Biochemist: A lysine on one of the target's helices is hydrogen-bonded to the backbone of the binder's CDR3. What are the two proteins?

Structural biologist: The target is an ABM domain-containing protein from Pseudomonadota, and the binder is a nanobody, numbered sequentially along its chain. None of these binders has been made or assayed, so structures and outcomes alike are computed.

Biochemist: The target sequence is: MPGKPERRAELESKLLYILDQMSKEPDFINTYLHRSLEDPDTLVLYENWACSEQHFKDHHLKASYRREYEAVLADLLKAPRTLEFLTPVRDYQKAGN

The starting nanobody is: QVQLVESGGGLVQAGGSLKVSCAASGRTISTLIMAWFRQAPGKEREFVSGIYPLGSAYYADSVKGRFTISRDNTKNTVSLQMDSLKPEDTAVYYCAAANPMLDSIDDPEEYEYWGQGTQVTVSS

Backbone model:
Amino acid sequence: MPGKPERRAELESKLLYILDQMSKEPDFINTYLHRSLEDPDTLVLYENWACSEQHFKDHHLKASYRREYEAVLADLLKAPRTLEFLTPVRDYQKAGN
Amino acid sequence: QVQLVESGGGLVQAGGSLKVSCAASGRTISTLIMAWFRQAPGKEREFVSGIYPLGSAYYADSVKGRFTISRDNTKNTVSLQMDSLKPEDTAVYYCAAANPMLDSIDDPEEYEYWGQGTQVTVSS
């Protein structure tokens, strides 16, 4: 999500609100939010959901709590956001912690 | 629902410093926009300072460089450090909280939750 430099605080704040609402959904697993080190106004999310791509598109992307956010998002970005659906292959975690 | 309680107001001489704090309860402030407003006798409530969830801060021109807003999500508090105080800073200081979907951080009508205020008096 490539944000405008002058709108960074607003974009981040609105996104944190959306993530908080998403975290209450029964099929939400987790999300990792990062700033790009090369472009700190670009936010990158890795989201994990216990649902199909179709269900996410039909239900979660159309959730009522997104309406105000989606209405202003284009004004906060310097370029269109990208969205990619992924299938897990493998995850590794440090043992014992 | 969030309840806001201000503290730390008092009487201070011009040129002095004071810190006011706002304790929140009922929910975490980690995703809220927090702000300080003030109201002097016979005047309208005015924006003093606001802080976004990740720490970006905004200030009214009249306090810029003298006041510092901060948040502590672990303690669920917001603070306003006020340095180089002037008699015109005398007011009741209010803590306020808003949903991040607000359009204007400095518009009191966009804030849903308000404290009862703490009096700051700056003597000459």
């Amino acid at each position: 999500m490539p944000g405008k430099p002058e709108r960074r605080a607003e974009l981040e704040s609105k996104l944190l609100y959306i993530l908080d609402q998403m975290s209450k959904e029964p099929d939400f697993i987790n999300t990792y939010l990062h700033r790009s080190l090369e472009d700190p106004d670009t936010l990158v999310l890795y989201e994990n959901w216990a649902c199909s791509e179709q269900h996410f598109k039909d239900h979660h992307l159309k959730a009522s709590y997104r309406r105000e956010y989606e209405a202003v998002l284009a004004d906060l970005l310097k370029a269109p956001r990208t969205l990619e659906f992924l299938t897990p292959v493998r995850d590794y975690q440090k043992a014992g912690n | 629902q969030v309840q806001l309680v201000e503290s730390g107001g008092g009487l201070v001489q011009a040129g002095g410093s004071l810190k006011v704090s706002c304790a929140a309860s009922g929910r975490t402030i980690s995703t809220l926009i927090m702000a300080w407003f003030r109201q002097a006798p016979g005047k309208e409530r005015e924006f003093v300072s606001g802080i976004y969830p990740l720490g970006s801060a905004y200030y009214a021109d009249s306090v810029k460089g003298r006041f510092t807003i901060s948040r502590d999500n672990t303690k669920n508090t917001v603070s306003l450090q006020m340095d180089s105080l002037k008699p015109e800073d005398t007011a009741v200081y209010y803590c306020a909280a808003a949903n991040p979907m607000l359009d204007s951080i400095d518009d009191p009508e966009e804030y849903e939750y308000w404290g009862q205020g703490t009096q700051v008096t700056v003597s000459s």

Each variant is compared with the template, the best design so far. True or false: changing the binder's threonine 31 to leucine would boost predicted affinity.

Structural biologist: True, predicted affinity rises sharply. In CDR1, Thr31 rests against the target's Leu16. Leucine keeps that contact and also reaches the target's Asp20, probably because a longer, nonpolar side chain covers more of the helix. This becomes the template.

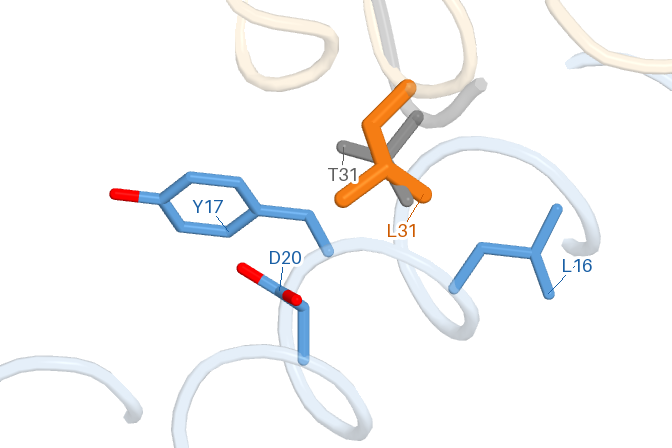
Threonine 31 to leucine, with the old side chain gray, the new one orange, and target Leu16, Tyr17 and Asp20 blue. The close-ups each come from a single predicted structure, whose polar contacts are dashed; the description keeps to bonds found in a majority of the models.

Biochemist: Tell me whether the proline 53 to tyrosine variant gains or loses predicted affinity.

Structural biologist: It loses heavily in the prediction. Pro53, in CDR2, sits against the target's Ser13, whereas the tyrosine variant cannot be placed reliably. An aromatic ring may be too bulky so close to the helix.

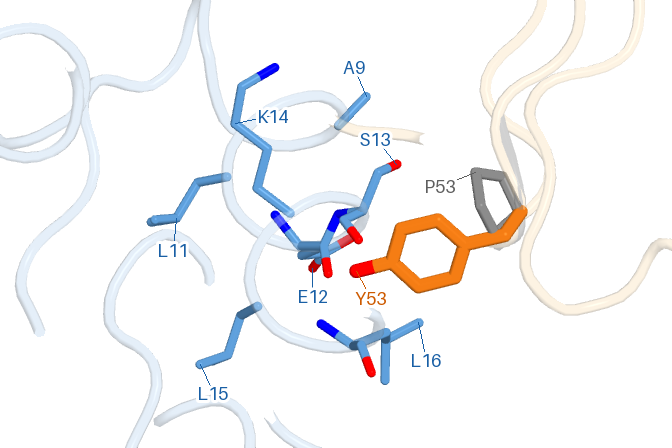
Proline 53 to tyrosine, overlaid on the template's pose near target Ser13 and Leu16.

Biochemist: Label proline 100 to aspartate as a predicted gain, loss or neutral.

Structural biologist: A large predicted loss. Pro100, in CDR3, touches the target's Ser13 and Tyr17 and makes a backbone hydrogen bond to its Lys14. Aspartate leaves no dependable pose, perhaps because proline's ring holds the loop in shape.

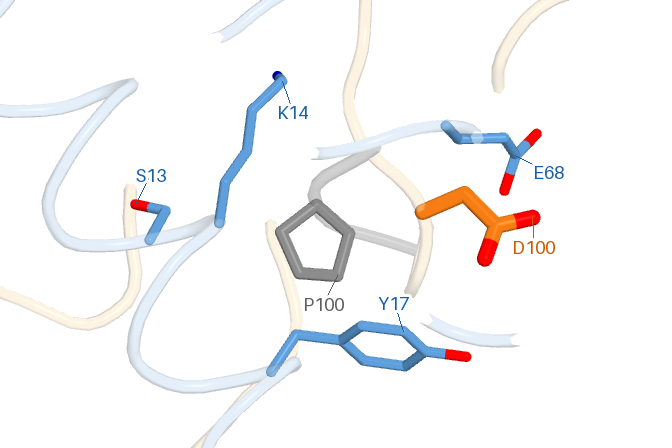
Proline 100 to aspartate, overlaid on the template's pose near target Ser13, Lys14 and Tyr17.

Biochemist: True or false: tyrosine 58 to tryptophan would raise predicted affinity.

Structural biologist: False; it is predicted to fall steeply. Tyr58, in CDR2, only grazes the target's Ala9, yet with tryptophan the complex becomes uncertain. So faint a contact doesn't explain the loss.

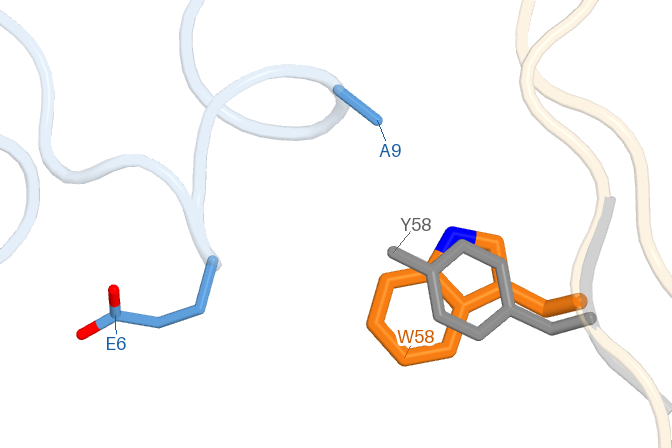
Tyrosine 58 to tryptophan, with target Glu6 and Ala9.

Biochemist: Does leucine 102 to aspartate gain or lose predicted affinity?

Structural biologist: It loses a great deal, as modelled. Leu102, in CDR3, bonds to the target's Lys14 through the backbone, and with aspartate no convincing pose emerges. An acid might seem to suit lysine, but the target's nearby Glu10 and Glu68 could repel it.

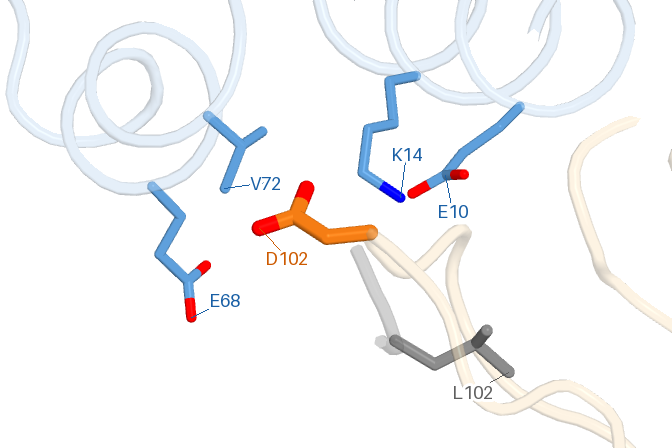
Leucine 102 to aspartate, overlaid on the template's pose near target Glu10, Lys14 and Glu68.

Biochemist: How would you label tyrosine 52 to serine: predicted gain, loss or neutral?

Structural biologist: A large predicted loss. Tyr52, in CDR2, now lies across the target's Ala9 and Glu10. Serine is presumably too small to cover them, and the binder's placement becomes doubtful.

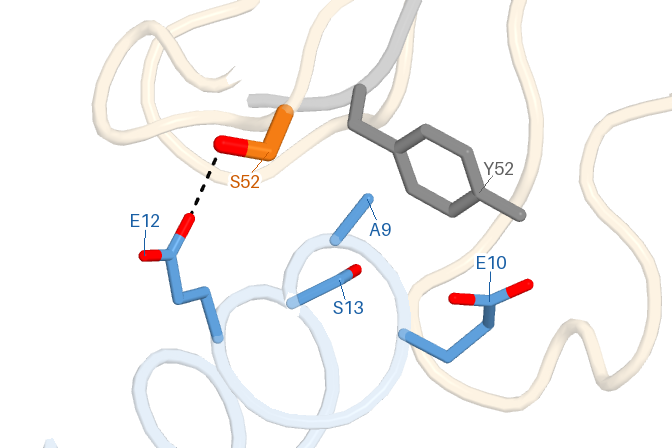
Tyrosine 52 to serine, with target Ala9, Glu10 and Ser13.

Biochemist: True or false: proline 100 to isoleucine would strengthen predicted binding.

Structural biologist: False; predicted binding is far weaker. No trustworthy pose replaces proline's contacts with the target's Ser13, Lys14 and Tyr17. Since a nonpolar residue fares as poorly as an acid, proline's shape and backbone restraint probably matter more than its greasiness.

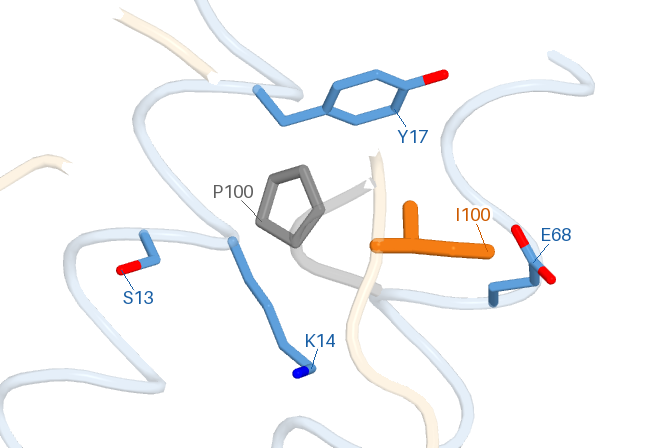
Proline 100 to isoleucine, overlaid on the template's pose near target Ser13, Lys14 and Tyr17.

Biochemist: Tell me whether tyrosine 52 to arginine gains or loses predicted affinity.

Structural biologist: It is predicted to lose badly. Arginine could in principle pair with the target's Glu10, but the variant finds no settled position. A flexible, charged chain seems a poor substitute for a ring over Ala9 and Glu10.

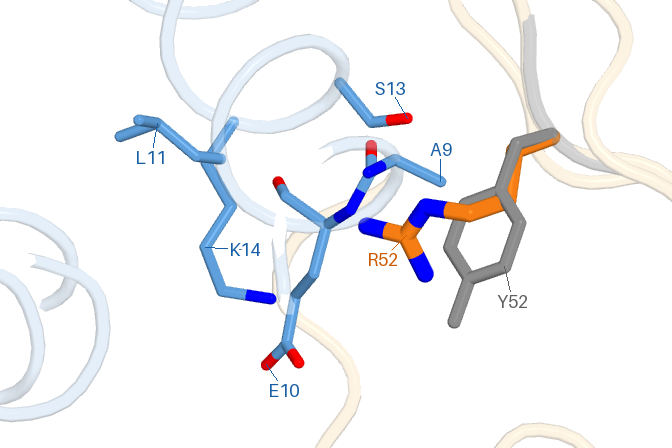
Tyrosine 52 to arginine, overlaid on the template's pose near target Ala9 and Glu10.

Biochemist: Label leucine 54 to phenylalanine: predicted gain, loss or neutral?

Structural biologist: A large predicted loss. Leu54, in CDR2, nestles against the target's Glu12 and Leu16. Phenylalanine is also nonpolar, but its wider, rigid ring may not fit there, and the pose becomes unreliable.

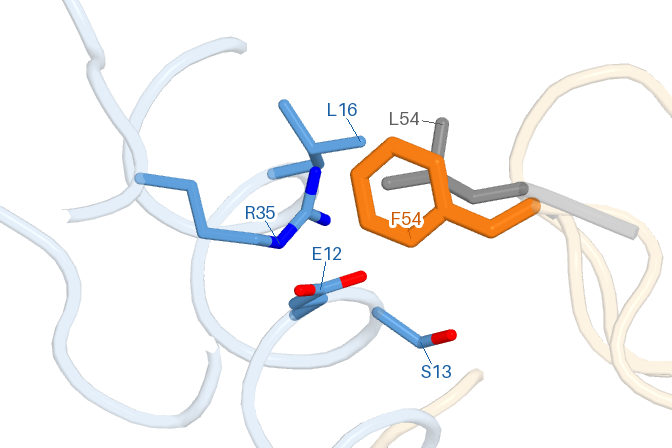
Leucine 54 to phenylalanine, with target Glu12, Leu16 and Arg35.

Biochemist: True or false: methionine 101 to isoleucine would improve predicted affinity.

Structural biologist: False; predicted affinity drops sharply. Met101, in CDR3, reaches the target's Lys14, Tyr17, Ile18, Glu68 and Tyr69, bridging helices. Isoleucine is shorter and branches near the backbone, so it probably cannot reach in the same way. No clear pose results.

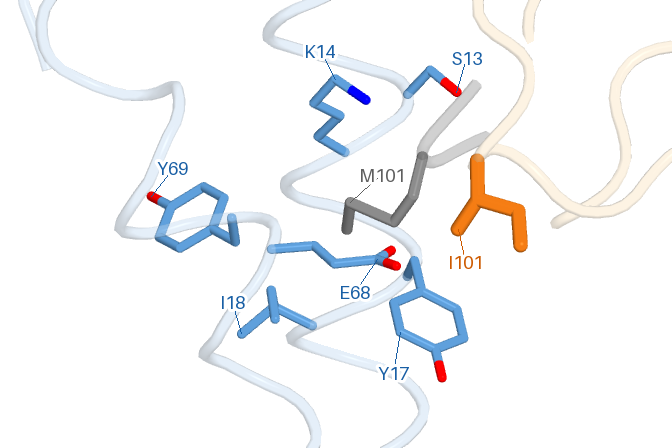
Methionine 101 to isoleucine, with target Lys14, Tyr17, Ile18, Glu68 and Tyr69.

Biochemist: Is tyrosine 52 to leucine predicted to gain or lose affinity?

Structural biologist: To lose it, by a wide margin. Tyrosine's contacts with the target's Ala9 and Glu10 give way to an uncertain complex. Nonpolar character alone appears insufficient, which points to a need for a broad, flat face.

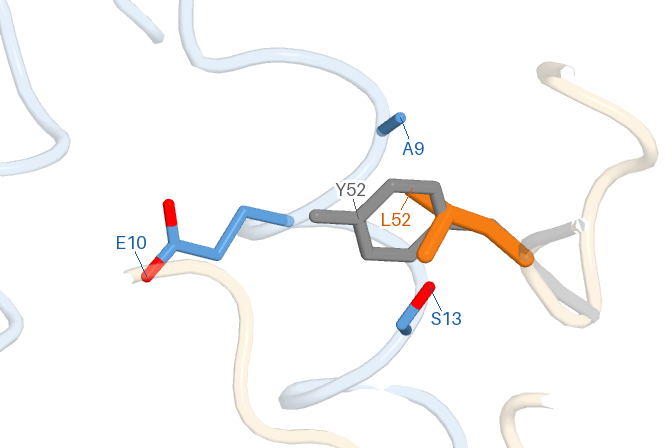
Tyrosine 52 to leucine, overlaid on the template's pose near target Ala9, Glu10 and Ser13.

Biochemist: Label proline 53 to leucine as a predicted gain, loss or neutral.

Structural biologist: A predicted gain. Proline touches only the target's Ser13. Leucine keeps that contact, adds a backbone hydrogen bond to it and reaches the target's Leu16. Removing proline frees a backbone NH, which may permit the bond, and leucine seems to fit where tyrosine does not. This becomes the template, retaining Leu31.

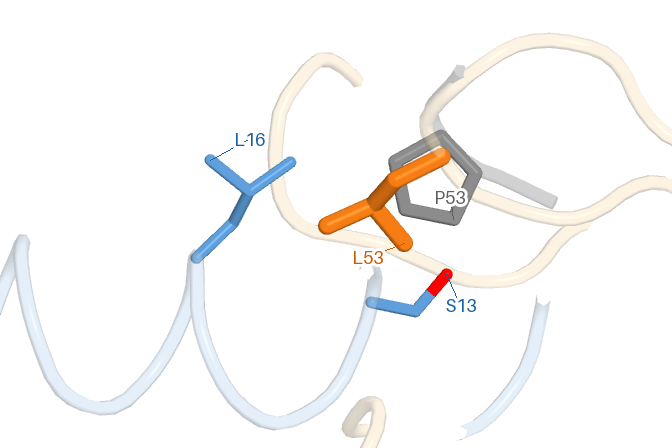
Proline 53 to leucine, with target Ser13 and Leu16.

Biochemist: True or false: tyrosine 52 to tryptophan would boost predicted affinity.

Structural biologist: True, predicted affinity goes up. Tryptophan keeps tyrosine's contacts with the target's Ala9 and Glu10 and extends to Ser13, although the binder's Pro100 stops touching that serine. The larger aromatic face plausibly covers the helix better. Trp52 joins Leu31 and Leu53 in the template.

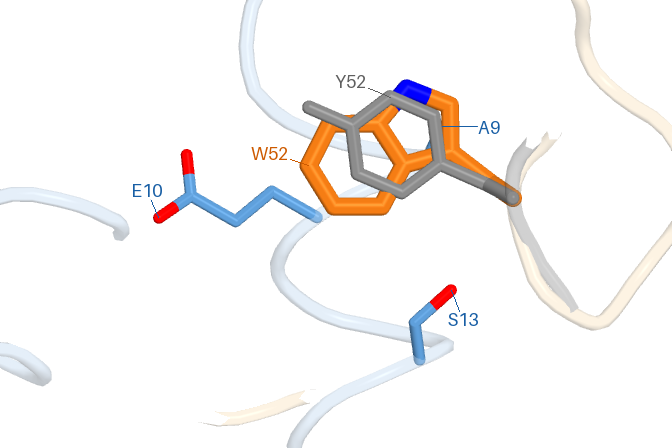
Tyrosine 52 to tryptophan, with target Ala9, Glu10 and Ser13.

Biochemist: Tell me whether leucine 53 to lysine gains or loses predicted affinity.

Structural biologist: It suffers a large predicted loss. Leucine bonds to the target's Ser13 and lies against Leu16, while lysine yields no credible pose. Lysine has a backbone NH too, so the side chain is the likely cause: a charge is costly beside nonpolar Leu16.

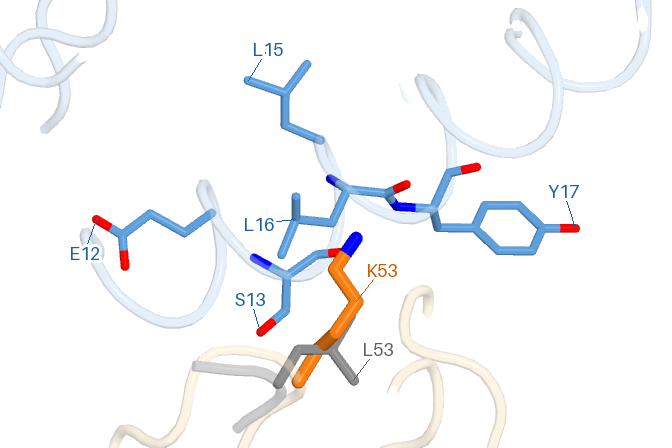
Leucine 53 to lysine, overlaid on the template's pose near target Glu12, Ser13 and Leu16.

Biochemist: Label serine 30 to arginine: predicted gain, loss or neutral?

Structural biologist: About neutral in the prediction. Ser30, in CDR1, has no lasting contact with the target, whereas arginine forms a salt bridge with its Asp20. Such a pair may do little more than repay the cost of shedding water. The template keeps serine.

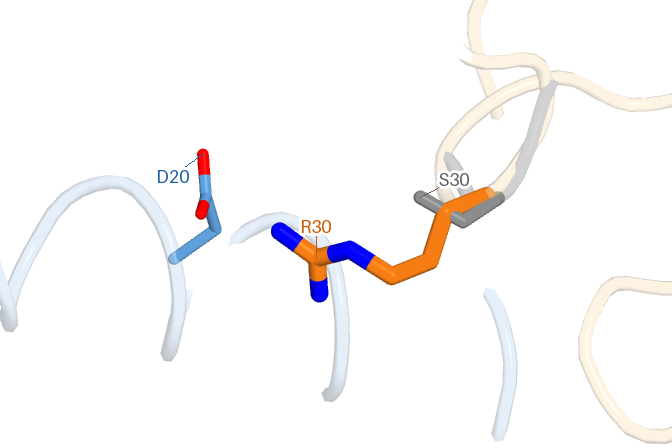
Serine 30 to arginine, with target Asp20.

Biochemist: True or false: methionine 101 to phenylalanine would raise predicted affinity.

Structural biologist: False; predicted affinity goes down. In this template methionine meets the target's Lys14, Tyr17, Glu68 and Tyr69. Phenylalanine keeps these and adds Ile18, and the binder's Pro100 regains the target's Ser13. The extra contacts don't explain a loss, but a stiff ring may fit less comfortably than a flexible chain. Methionine stays.

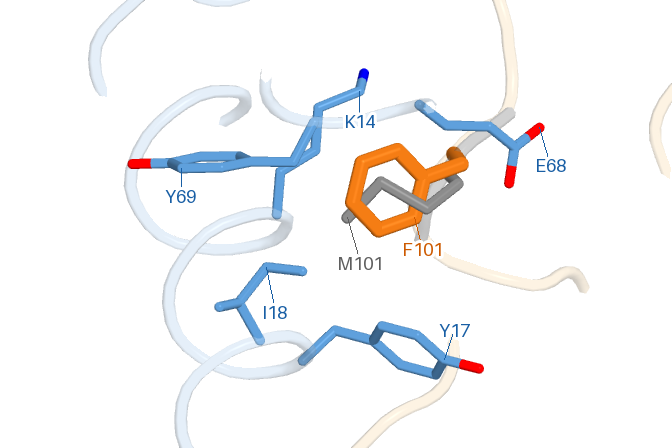
Methionine 101 to phenylalanine, with target Lys14, Tyr17, Ile18, Glu68 and Tyr69.

Biochemist: Does tyrosine 58 to aspartate gain or lose predicted affinity?

Structural biologist: Neither; predicted affinity is about unchanged. Neither residue touches the target consistently here, though the binder's Met101 picks up the target's Ile18. Tyrosine's ring seems dispensable, so the earlier loss with tryptophan may reflect added bulk. The template keeps tyrosine.

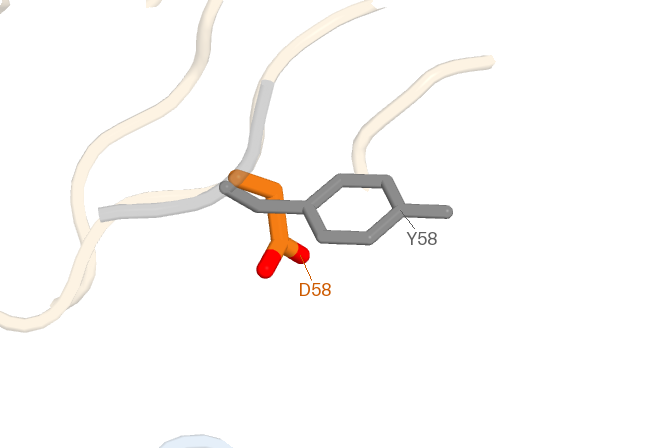
Tyrosine 58 to aspartate, with no target residue close enough to draw.

Biochemist: Label tryptophan 52 to serine as a predicted gain, loss or neutral.

Structural biologist: A large predicted loss. Tryptophan spans the target's Ala9, Glu10 and Ser13, and serine again leaves the complex unresolved. Even with Leu53 alongside, this position appears to need its ring.

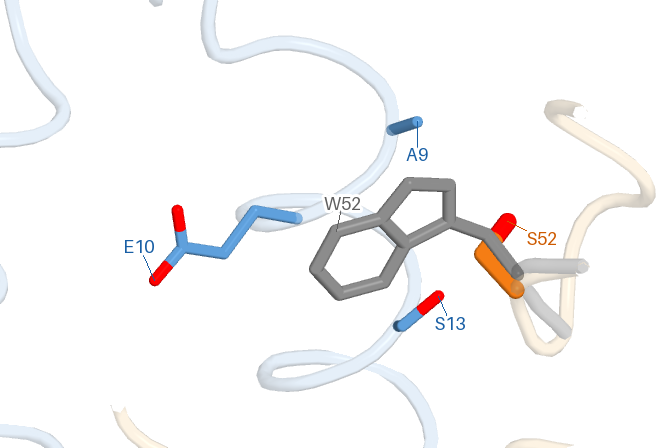
Tryptophan 52 to serine, overlaid on the template's pose near target Ala9, Glu10 and Ser13.

Biochemist: Which design comes out best overall?

Structural biologist: The one combining threonine 31 to leucine, proline 53 to leucine and tyrosine 52 to tryptophan. It is predicted to bind far better than the starting nanobody, and its interface is modelled with confidence.

Its sequence is: QVQLVESGGGLVQAGGSLKVSCAASGRTISLLIMAWFRQAPGKEREFVSGIWLLGSAYYADSVKGRFTISRDNTKNTVSLQMDSLKPEDTAVYYCAAANPMLDSIDDPEEYEYWGQGTQVTVSS

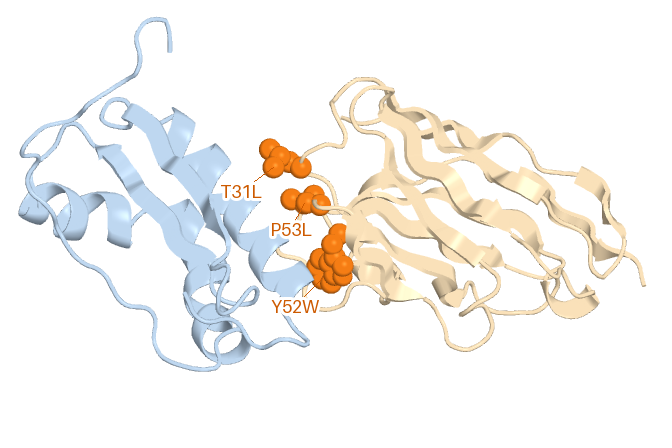
The whole final complex, target pale blue and binder pale orange, with side chains that differ from the start as orange spheres.

Biochemist: So what does this target want from a binder?

Structural biologist: The predictions favor close, largely nonpolar coverage of the target's helix from Ala9 to Asp20. In CDR1, they favor Leu31, which in the final design touches the target's Asp20. In CDR2, they favor a large aromatic at 52, preferably tryptophan, over the target's Ala9, Glu10 and Ser13. Leu53 and Leu54 flank the target's Leu16, with Leu53 also hydrogen-bonded to Ser13.

CDR3 fares best as it starts. Asn99 and Pro100 lie against the target's Tyr17, the backbone at Pro100 and Leu102 bonds to its Lys14, and flexible Met101 reaches across to its Glu68 and Tyr69.

The predictions disfavor serine or leucine at binder position 52, the aromatic rings tried at 53, 54 and 101, tryptophan at 58, and isoleucine at 100 or 101. The charges tried at 52, 53, 100 and 102 are all costly, while those at 30 and 58 make little difference. Added contacts, even a salt bridge, do not guarantee stronger predicted binding.